# A helical minibinder against a Deinococcus DUF7079 protein

Target, a DUF7079 domain-containing protein from Deinococcus (possibly a single domain of it): MALVLPPPELARRRPVWAALSALFLDSELGEADYLHIARVLHGSGYAPDEWRIILRTEVAPVVGGNLWSVAGEWAGFDGVWLETRVLGRAPRATLEGRWALRRIAPDLDRLEQVYREEHARS

Starting minibinder, 71 residues: RRKRKIEEKIERAIEEYELFIRTFFALMEYFFGDDDDDDDNDDAIFEIIDLYMLIQYKILLKKIKEILKKN

Modelled complex:
């Protein structure tokens, strides 16, 4: 029914949700944005397979609709709203989330590249 | 009271658009949502979704143009 995380895990996950949600904003991301997201992901300690699952099952289903919304978020999703929505669902992929991920695939590809480059440096 | 009437009409048109899209995704999820993993129909399903959303967006734009022409 709902995602249940122990407090240390919640604290670890919260920045990851915010960072990944930026992929779904109405604004165009630049290289500095991808670098920031990549650094948050590395600092979280989640492996790529883990944060990809978080993206697909926790974030995209909640914020993917921003891509079709007329008055979508462009500066950032409210952190409390985002956390509440993610915690209120059992993690699973949805068609809307998958649709959204297809729409942002080039941006995600760029994030993956920046992430790998940053990992090689650390 | 000045331009509020126009804004309310546009807001209702946007709300209707968003309701149609949200309802459409709910129905698609009900009928196709447990389809995991890569069958050959995934691209077709998402192409149908893209088409529906384009149609609804064009309807919305036409409604907004009509509202703005009156003012």

The target site comprised the helical residues Trp68, Leu95, Glu96, Arg98, Trp99, Arg102 and Arg103, together with Val70, Arg92 and Thr94 in loops. The binder's first helix ran from the target's Val70 past Trp68 to Arg92, while its second faced Trp99 and the neighbouring arginines. Every structure and binding outcome described here was computed, not measured.

All substitutions were in the binder. Each trial was compared with the parent sequence, meaning the best design up to that point.

## The surface around the target's Leu95 and Trp99

Trial 1 put leucine in place of Gly33, valine in place of Phe46, alanine in place of Ile49 and isoleucine in place of Leu60. The predicted interaction suffered badly. On the second helix, Phe46 had spanned the target's Leu95, Arg98, Trp99 and Arg102, but valine reached only the last two, and Ala49 hardly met Trp99. New packing between the loop residue Leu33 and the target's Leu95 apparently could not offset the smaller side chains.

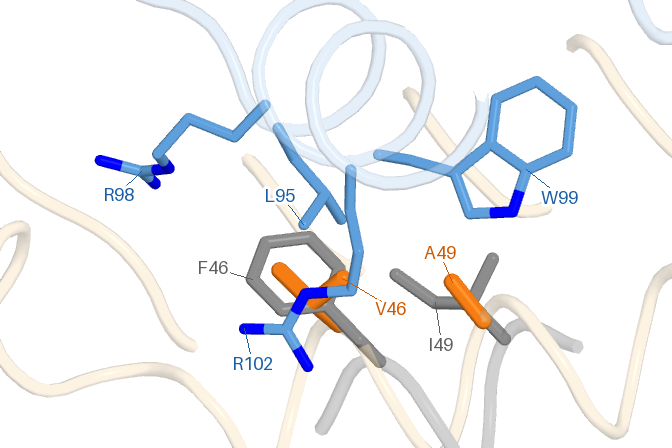
Valine in place of Phe46 and alanine in place of Ile49 near Leu95, Arg98, Trp99 and Arg102, with old side chains gray, new ones orange and target residues blue. The close-ups each come from a single predicted structure, whose polar contacts are dashed; the text goes by what most predictions agree on, which may be fewer bonds.

Trial 2 used aspartate in place of Glu18, tyrosine in place of Phe25, and alanine in place of both Glu29 and Leu60. Modelled binding deteriorated sharply. On the first helix, Phe25 had lain against the target's Trp68, Glu96 and Trp99, whereas tyrosine left both tryptophans and touched Leu95 and Glu96. Ala29 gave up glutamate's salt bridge to the target's Arg92 and its hydrogen bond to the Leu95 backbone. Either loss could have mattered.

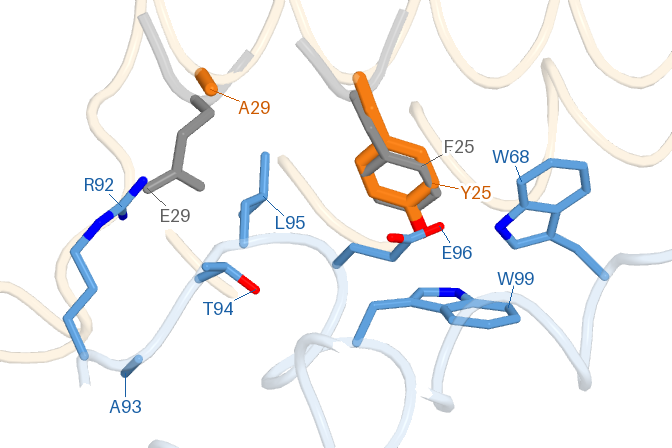
Tyrosine in place of Phe25 and alanine in place of Glu29, with the target's Trp68, Arg92, Leu95, Glu96 and Trp99.

Trial 3, with lysine in place of Phe25 and isoleucine in place of Met53, was predicted to be a much weaker binder. Lys25 formed a salt bridge with the target's Glu96, but both new residues lost contact with Trp99. An ion pair seemed a poor exchange for nonpolar cover over that ring.

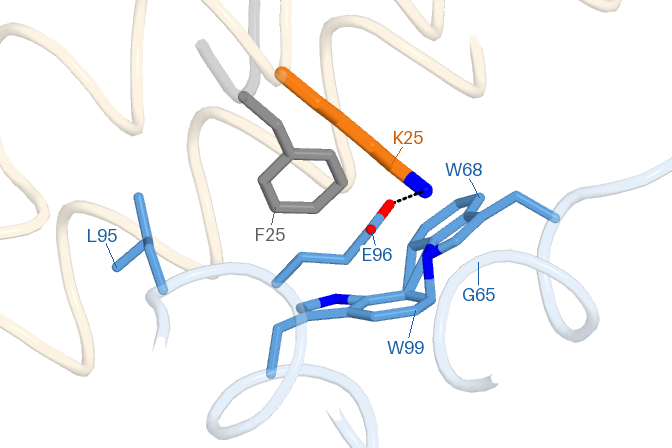
Lysine in place of Phe25, with the target's Trp68, Glu96 and Trp99.

Trial 4 paired tyrosine in place of Phe25 with methionine in place of Glu29, and the computed interaction suffered heavily. Tyrosine again left the target's tryptophans, perhaps because its hydroxyl was hard to accommodate. Methionine rested on the target's Leu95 but could not hydrogen-bond to its backbone or pair with Arg92.

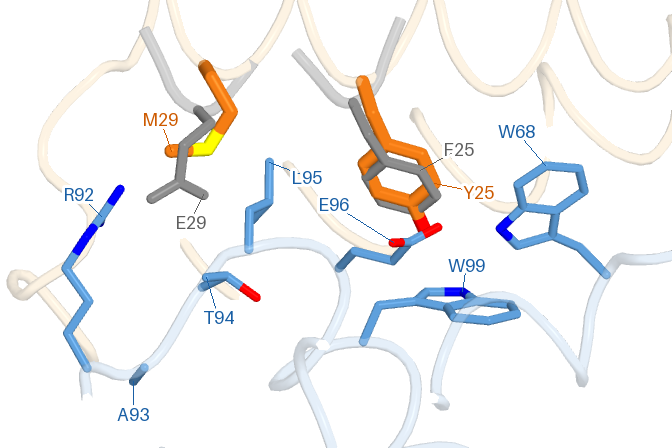
Tyrosine in place of Phe25 and methionine in place of Glu29, with the target's Trp68, Arg92, Leu95 and Trp99.

Trial 5 introduced arginine in place of Ile14, methionine in place of Glu18, tyrosine in place of Phe25 and valine in place of Phe46. Predicted binding deteriorated severely. No reliable bound arrangement emerged, so new contacts could not be read, though the binder had given up both Phe25 and Phe46 along with Ile14, which had packed against the target's Val70.

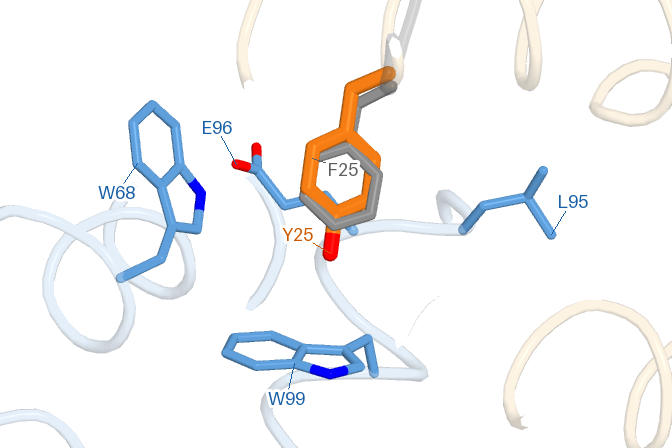
Tyrosine in place of Phe25, with the target's Trp68, Leu95, Glu96 and Trp99.

## The first helix, from the target's Val70 to Arg92

Trial 6, with glutamate in place of Arg4 and threonine in place of Glu18, was predicted to be a stronger binder and became the parent sequence. Position 4 lay outside the interface. Thr18 kept the packing against the target's Trp68 but gave up hydrogen bonds to Ser69 and the Val70 backbone, while the binder's Tyr17 gained packing on Trp68. Those bonds were evidently dispensable, although the contacts did not clearly explain the gain.

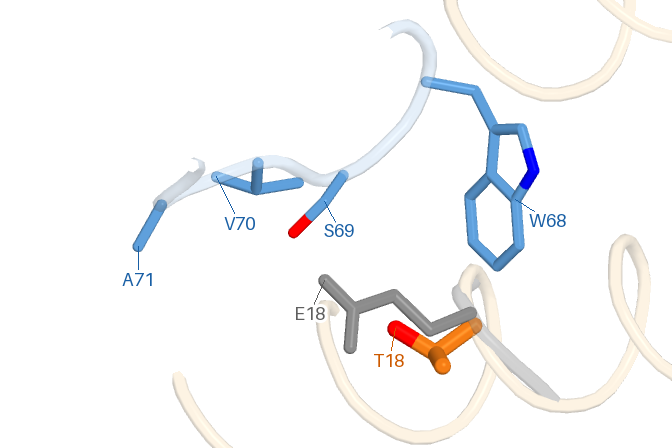
Threonine in place of Glu18, with the target's Trp68, Ser69 and Val70.

Trial 7 tried leucine in place of Thr18 and asparagine in place of Glu29. The modelled interaction suffered greatly. Leu18 still touched the target's Trp68, though the binder's Tyr17 no longer packed there. Asparagine, shorter than glutamate, lost the target's Arg92, Thr94 and the Leu95 backbone, suggesting that position 29 needed reach as well as polarity.

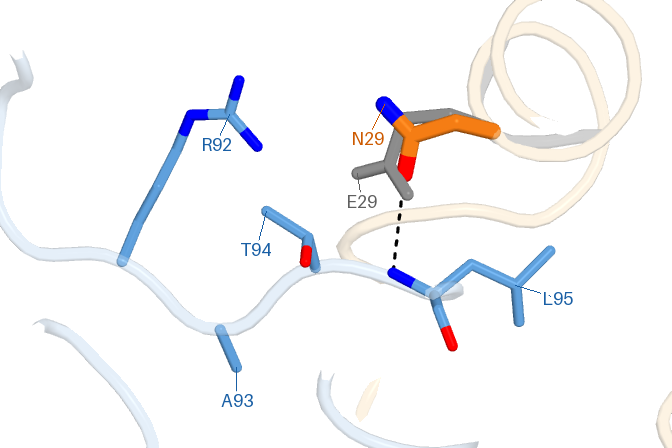
Asparagine in place of Glu29, with the target's Arg92, Thr94 and Leu95.

Trial 8 combined threonine in place of Ile14, asparagine in place of Tyr17, valine in place of Ile21 and lysine in place of Glu29. Computed binding deteriorated steeply. Positions 14 and 17 lost the target's Val70, and Asn17 lacked tyrosine's hydrogen bond to the Trp68 backbone. Lys29 brought a positive charge close to the target's Arg92, a probable repulsion. The binder's Asp34 took over the salt bridge without rescuing the design.

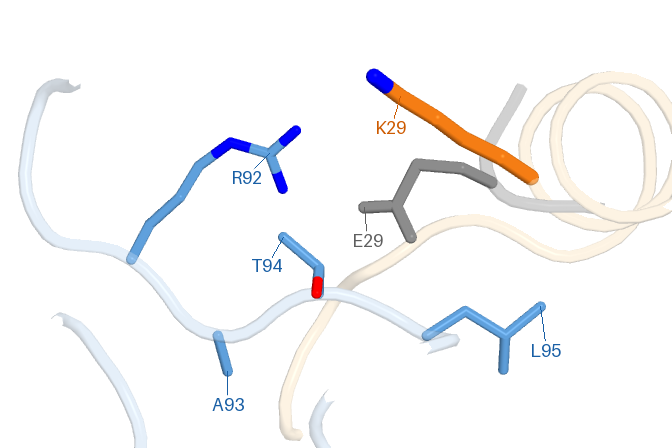
Lysine in place of Glu29, with the target's Arg92, Thr94 and Leu95.

## The face of the target's Trp68

Trial 9 had valine in place of Ile21, isoleucine in place of Asn41, leucine in place of Asp42 and isoleucine in place of Met53. It was a stronger binder in the predictions and became the parent sequence. Val21 kept the target's Trp68, and Ile53 kept both tryptophans. On the second helix, Leu42 traded a salt bridge with the target's Arg98 for packing against it, Ile49 gained Leu95, and Ile41 made no steady contact. Better nonpolar packing was a plausible cause, though no substitution was isolated. The tolerance of Ile53 also pointed to Lys25 as the problem in trial 3.

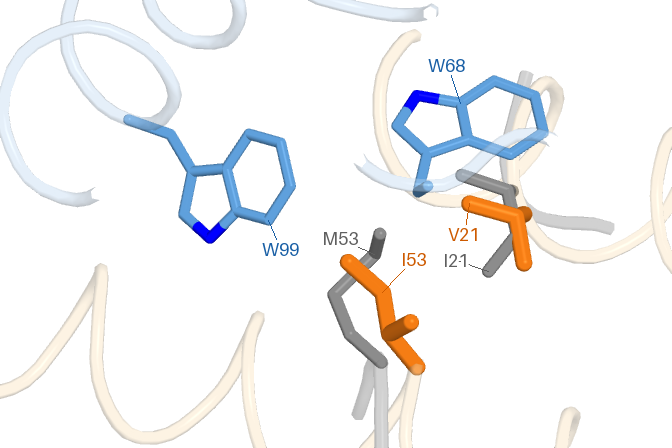
Isoleucine in place of Met53 and valine in place of Ile21, with the target's Trp68 and Trp99.

Trial 10 put tryptophan in place of Tyr17, leucine in place of Val21, lysine in place of Phe32 and threonine in place of Asp34. The predicted interaction suffered badly. Trp17 and Leu21 both packed against the target's Trp68, but tyrosine's hydrogen bond to its backbone was gone, which may have been costly. Lys32 lost a marginal contact with the target's Leu95, while Thr34, in the loop, gained packing on Leu95 and Arg98.

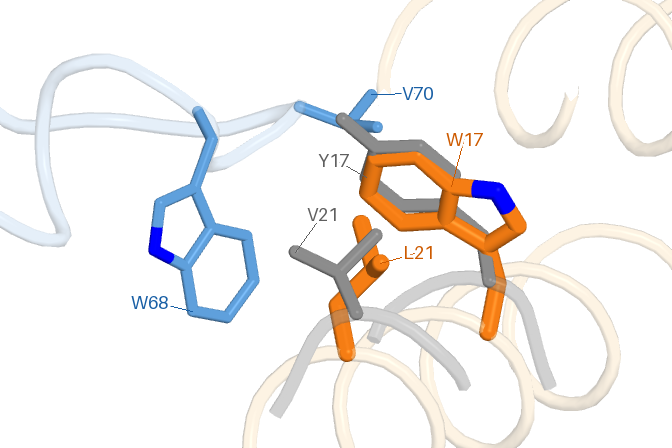
Tryptophan in place of Tyr17 and leucine in place of Val21, with the target's Trp68 and Val70.

Trial 11 used glutamine in place of Lys9 and serine in place of Arg22. Modelled binding remained comparable, and the parent sequence was kept. Position 9 was away from the target, and serine still touched its Trp68, so arginine's length and charge appeared unnecessary.

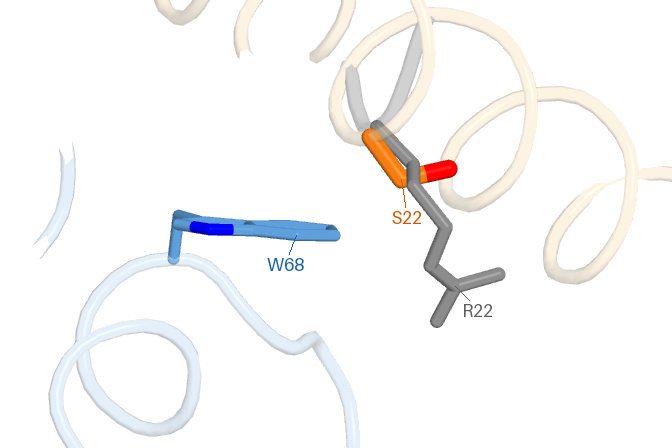
Serine in place of Arg22, beside the target's Trp68.

## The target's Arg98 and Arg102

Trial 12, with aspartate in place of Ile14, glutamate in place of Asp35, alanine in place of Phe46 and aspartate in place of Glu47, was predicted to be a far weaker binder. Ala46 retained only the target's Arg102, and Asp14 scarcely reached Val70. Positions 35 and 47 had been marginal, so the lost hydrophobic packing was the likelier cause.

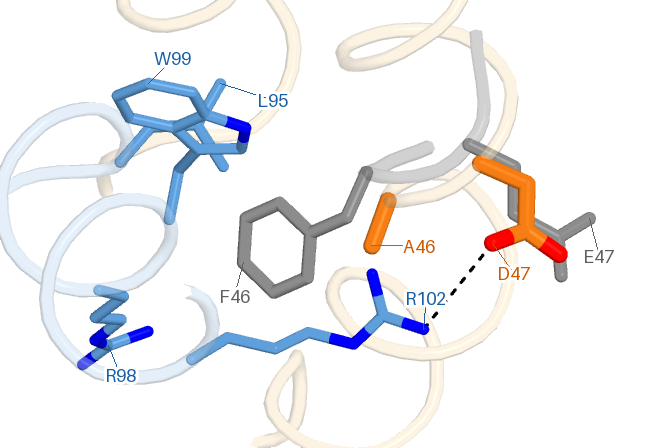
Alanine in place of Phe46 and aspartate in place of Glu47, with the target's Leu95, Arg98, Trp99 and Arg102.

Trial 13 introduced leucine in place of Phe25, glutamate in place of Asp34, tyrosine in place of Leu42 and lysine in place of Glu47. The computed interaction was essentially unaffected, and nothing was carried forward. Leu25 held the target's Trp68 and Glu96 but not Trp99. Tyr42 added packing on the target's Leu95, and the binder's loop gained hydrogen bonds to Arg98, possibly compensating. Losing Trp99 from position 25 was thus not always costly.

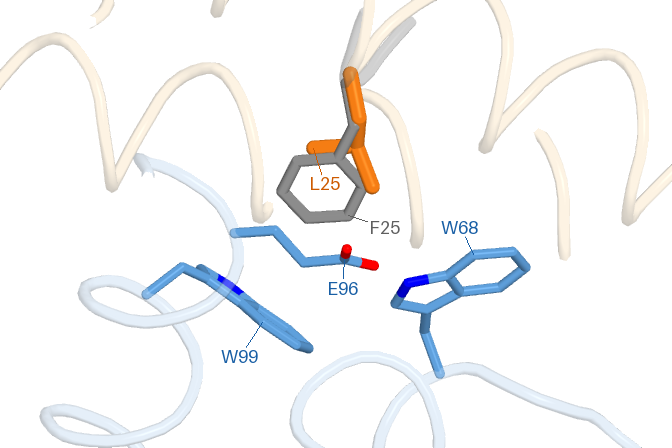
Leucine in place of Phe25, with the target's Trp68, Glu96 and Trp99.

Trial 14 had methionine in place of Glu7, aspartate in place of Glu15, and alanine in place of both Arg12 and Glu47. Predicted binding remained comparable, leaving the parent sequence unchanged. Only Glu47 had even grazed the target, at Arg102.

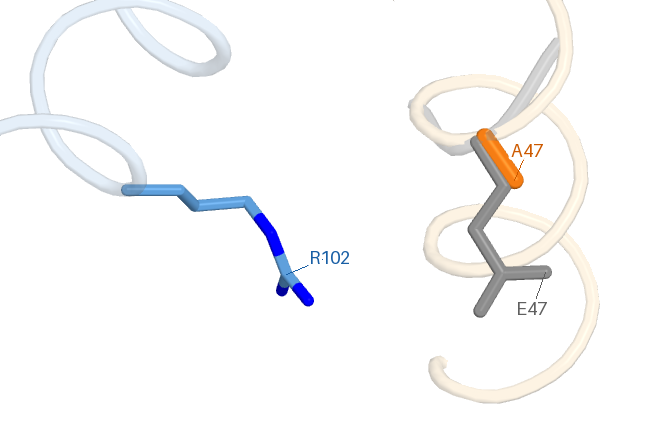
Alanine in place of Glu47, near the target's Arg102.

## The target's Glu96 and its neighbours

Trial 15, with leucine in place of Val21, isoleucine in place of Phe25, serine in place of Glu29 and tryptophan in place of Ile49, was a weaker binder by prediction. Ile25 lost the target's Trp99, and Ser29 lost Arg92 and the Leu95 backbone. The binder's Asp34 picked up those polar contacts and Trp49 extended to the target's Glu96, which may have limited the damage.

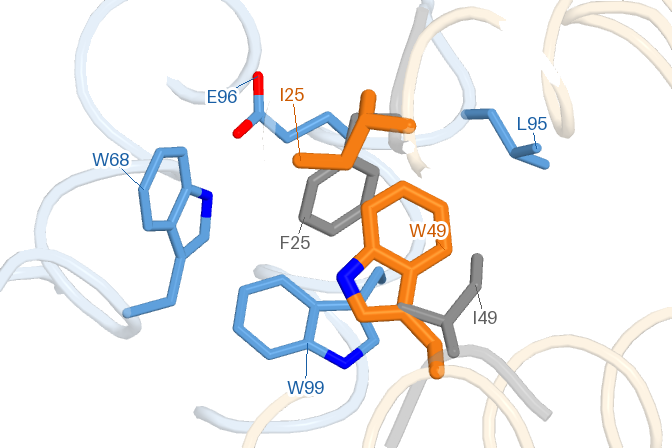
Isoleucine in place of Phe25 and tryptophan in place of Ile49, with the target's Trp68, Leu95, Glu96 and Trp99.

Trial 16 combined phenylalanine in place of Tyr17, tyrosine in place of Phe25, glutamate in place of Asp50 and arginine in place of Leu60. The modelled interaction suffered severely, with no dependable binding pose. In the parent sequence, Asp50 hydrogen-bonded to the target's Trp99 and paired with Arg102 and Arg103. Lengthening it might have disturbed that network, but the loss of Tyr17's hydroxyl and the return of Tyr25 were also suspects.

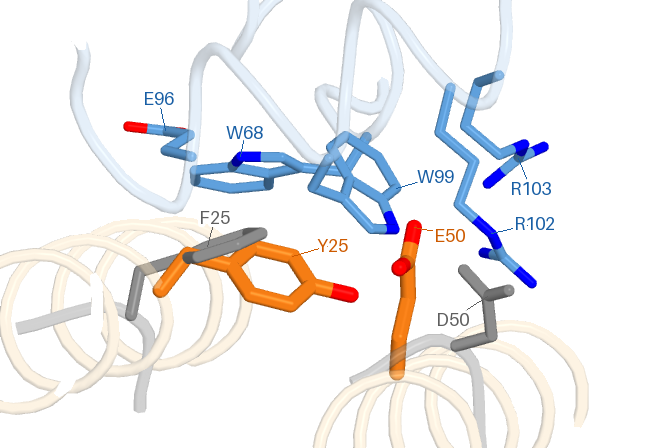
Tyrosine in place of Phe25 and glutamate in place of Asp50, laid onto the earlier design's pose, with the target's Trp68, Trp99, Arg102 and Arg103.

Trial 17 tried glutamine in place of Phe25 and alanine in place of Ile49. Computed binding deteriorated drastically, and the binder could not be placed with confidence. Both original side chains had covered the target's Trp99, so a polar residue and a small one probably left too little nonpolar surface.

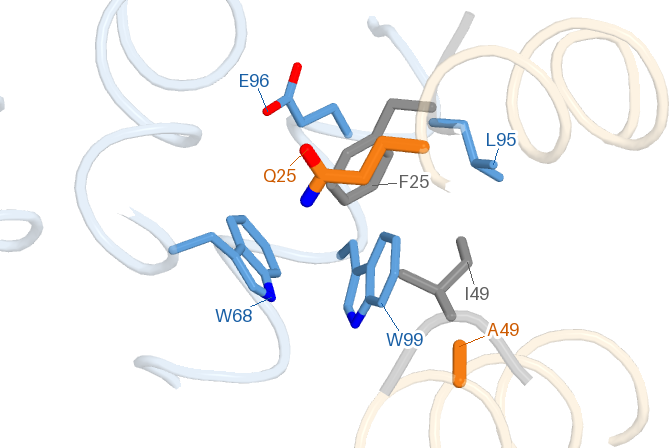
Glutamine in place of Phe25 and alanine in place of Ile49, with the target's Trp68, Leu95 and Trp99.

Trial 18, with alanine in place of both Phe25 and Asp35, phenylalanine in place of Leu42 and aspartate in place of Glu47, was predicted to be a weaker binder. Ala25 made no steady contact. Phe42 added the target's Leu95 and Asp47 formed a salt bridge with Arg102, perhaps cushioning that loss.

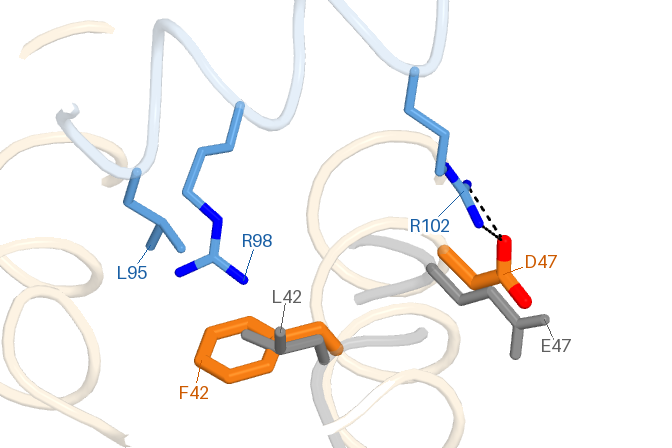
Phenylalanine in place of Leu42 and aspartate in place of Glu47, with the target's Leu95, Arg98 and Arg102.

Trial 19 put glutamine in place of Glu29 and isoleucine in place of Leu42. The predicted interaction was about the same, so the parent sequence stayed. Ile42 still packed against the target's Arg98. Gln29 lost the Arg92 salt bridge but kept the hydrogen bond to the Leu95 backbone, suggesting that this bond mattered more than the charge.

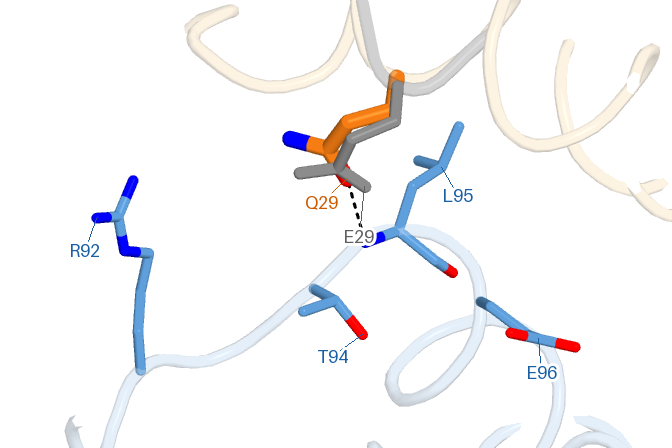
Glutamine in place of Glu29, with the target's Arg92, Thr94 and Leu95.

## The whole interface

The best design came from trial 9 and carried Glu4, Thr18, Val21, Ile41, Leu42 and Ile53. It was predicted to bind better than the starting design, with a confidently modelled interface.

Final sequence: RRKEKIEEKIERAIEEYTLFVRTFFALMEYFFGDDDDDDDILDAIFEIIDLYILIQYKILLKKIKEILKKN

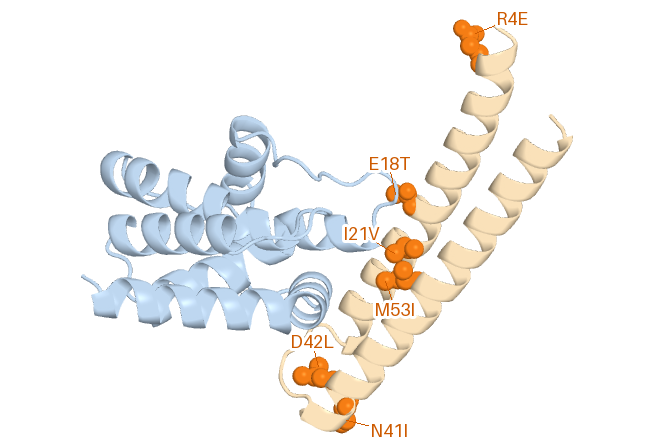
The final complex, with the target pale blue, the binder pale orange and side chains that differ from the start as orange spheres.

Because every trial changed several residues, preferences at single positions remained inferences. The predictions favored nonpolar cover over the target's Trp68, Leu95 and Trp99, carried by the binder's Phe25, Phe46 and Ile49 and supported by Val21 and Ile53. Ile14 covered the target's Val70, and a hydrophobic residue at binder position 42 suited Arg98. Leucine was tolerated at position 25 in one combination.

Around that core, the predictions favored Tyr17 and either glutamate or glutamine at position 29, which hydrogen-bonded to the target's backbone at Trp68 and Leu95, respectively. The binder's Asp50 matched the target's Trp99, Arg102 and Arg103, while positions 22 and 47 appeared permissive. The choices to avoid, as modelled, were tyrosine, lysine or glutamine at position 25, smaller side chains at 46 and 49, polar replacements at 14, and anything at 29 that lost the backbone hydrogen bond, including a positive charge facing the target's Arg92.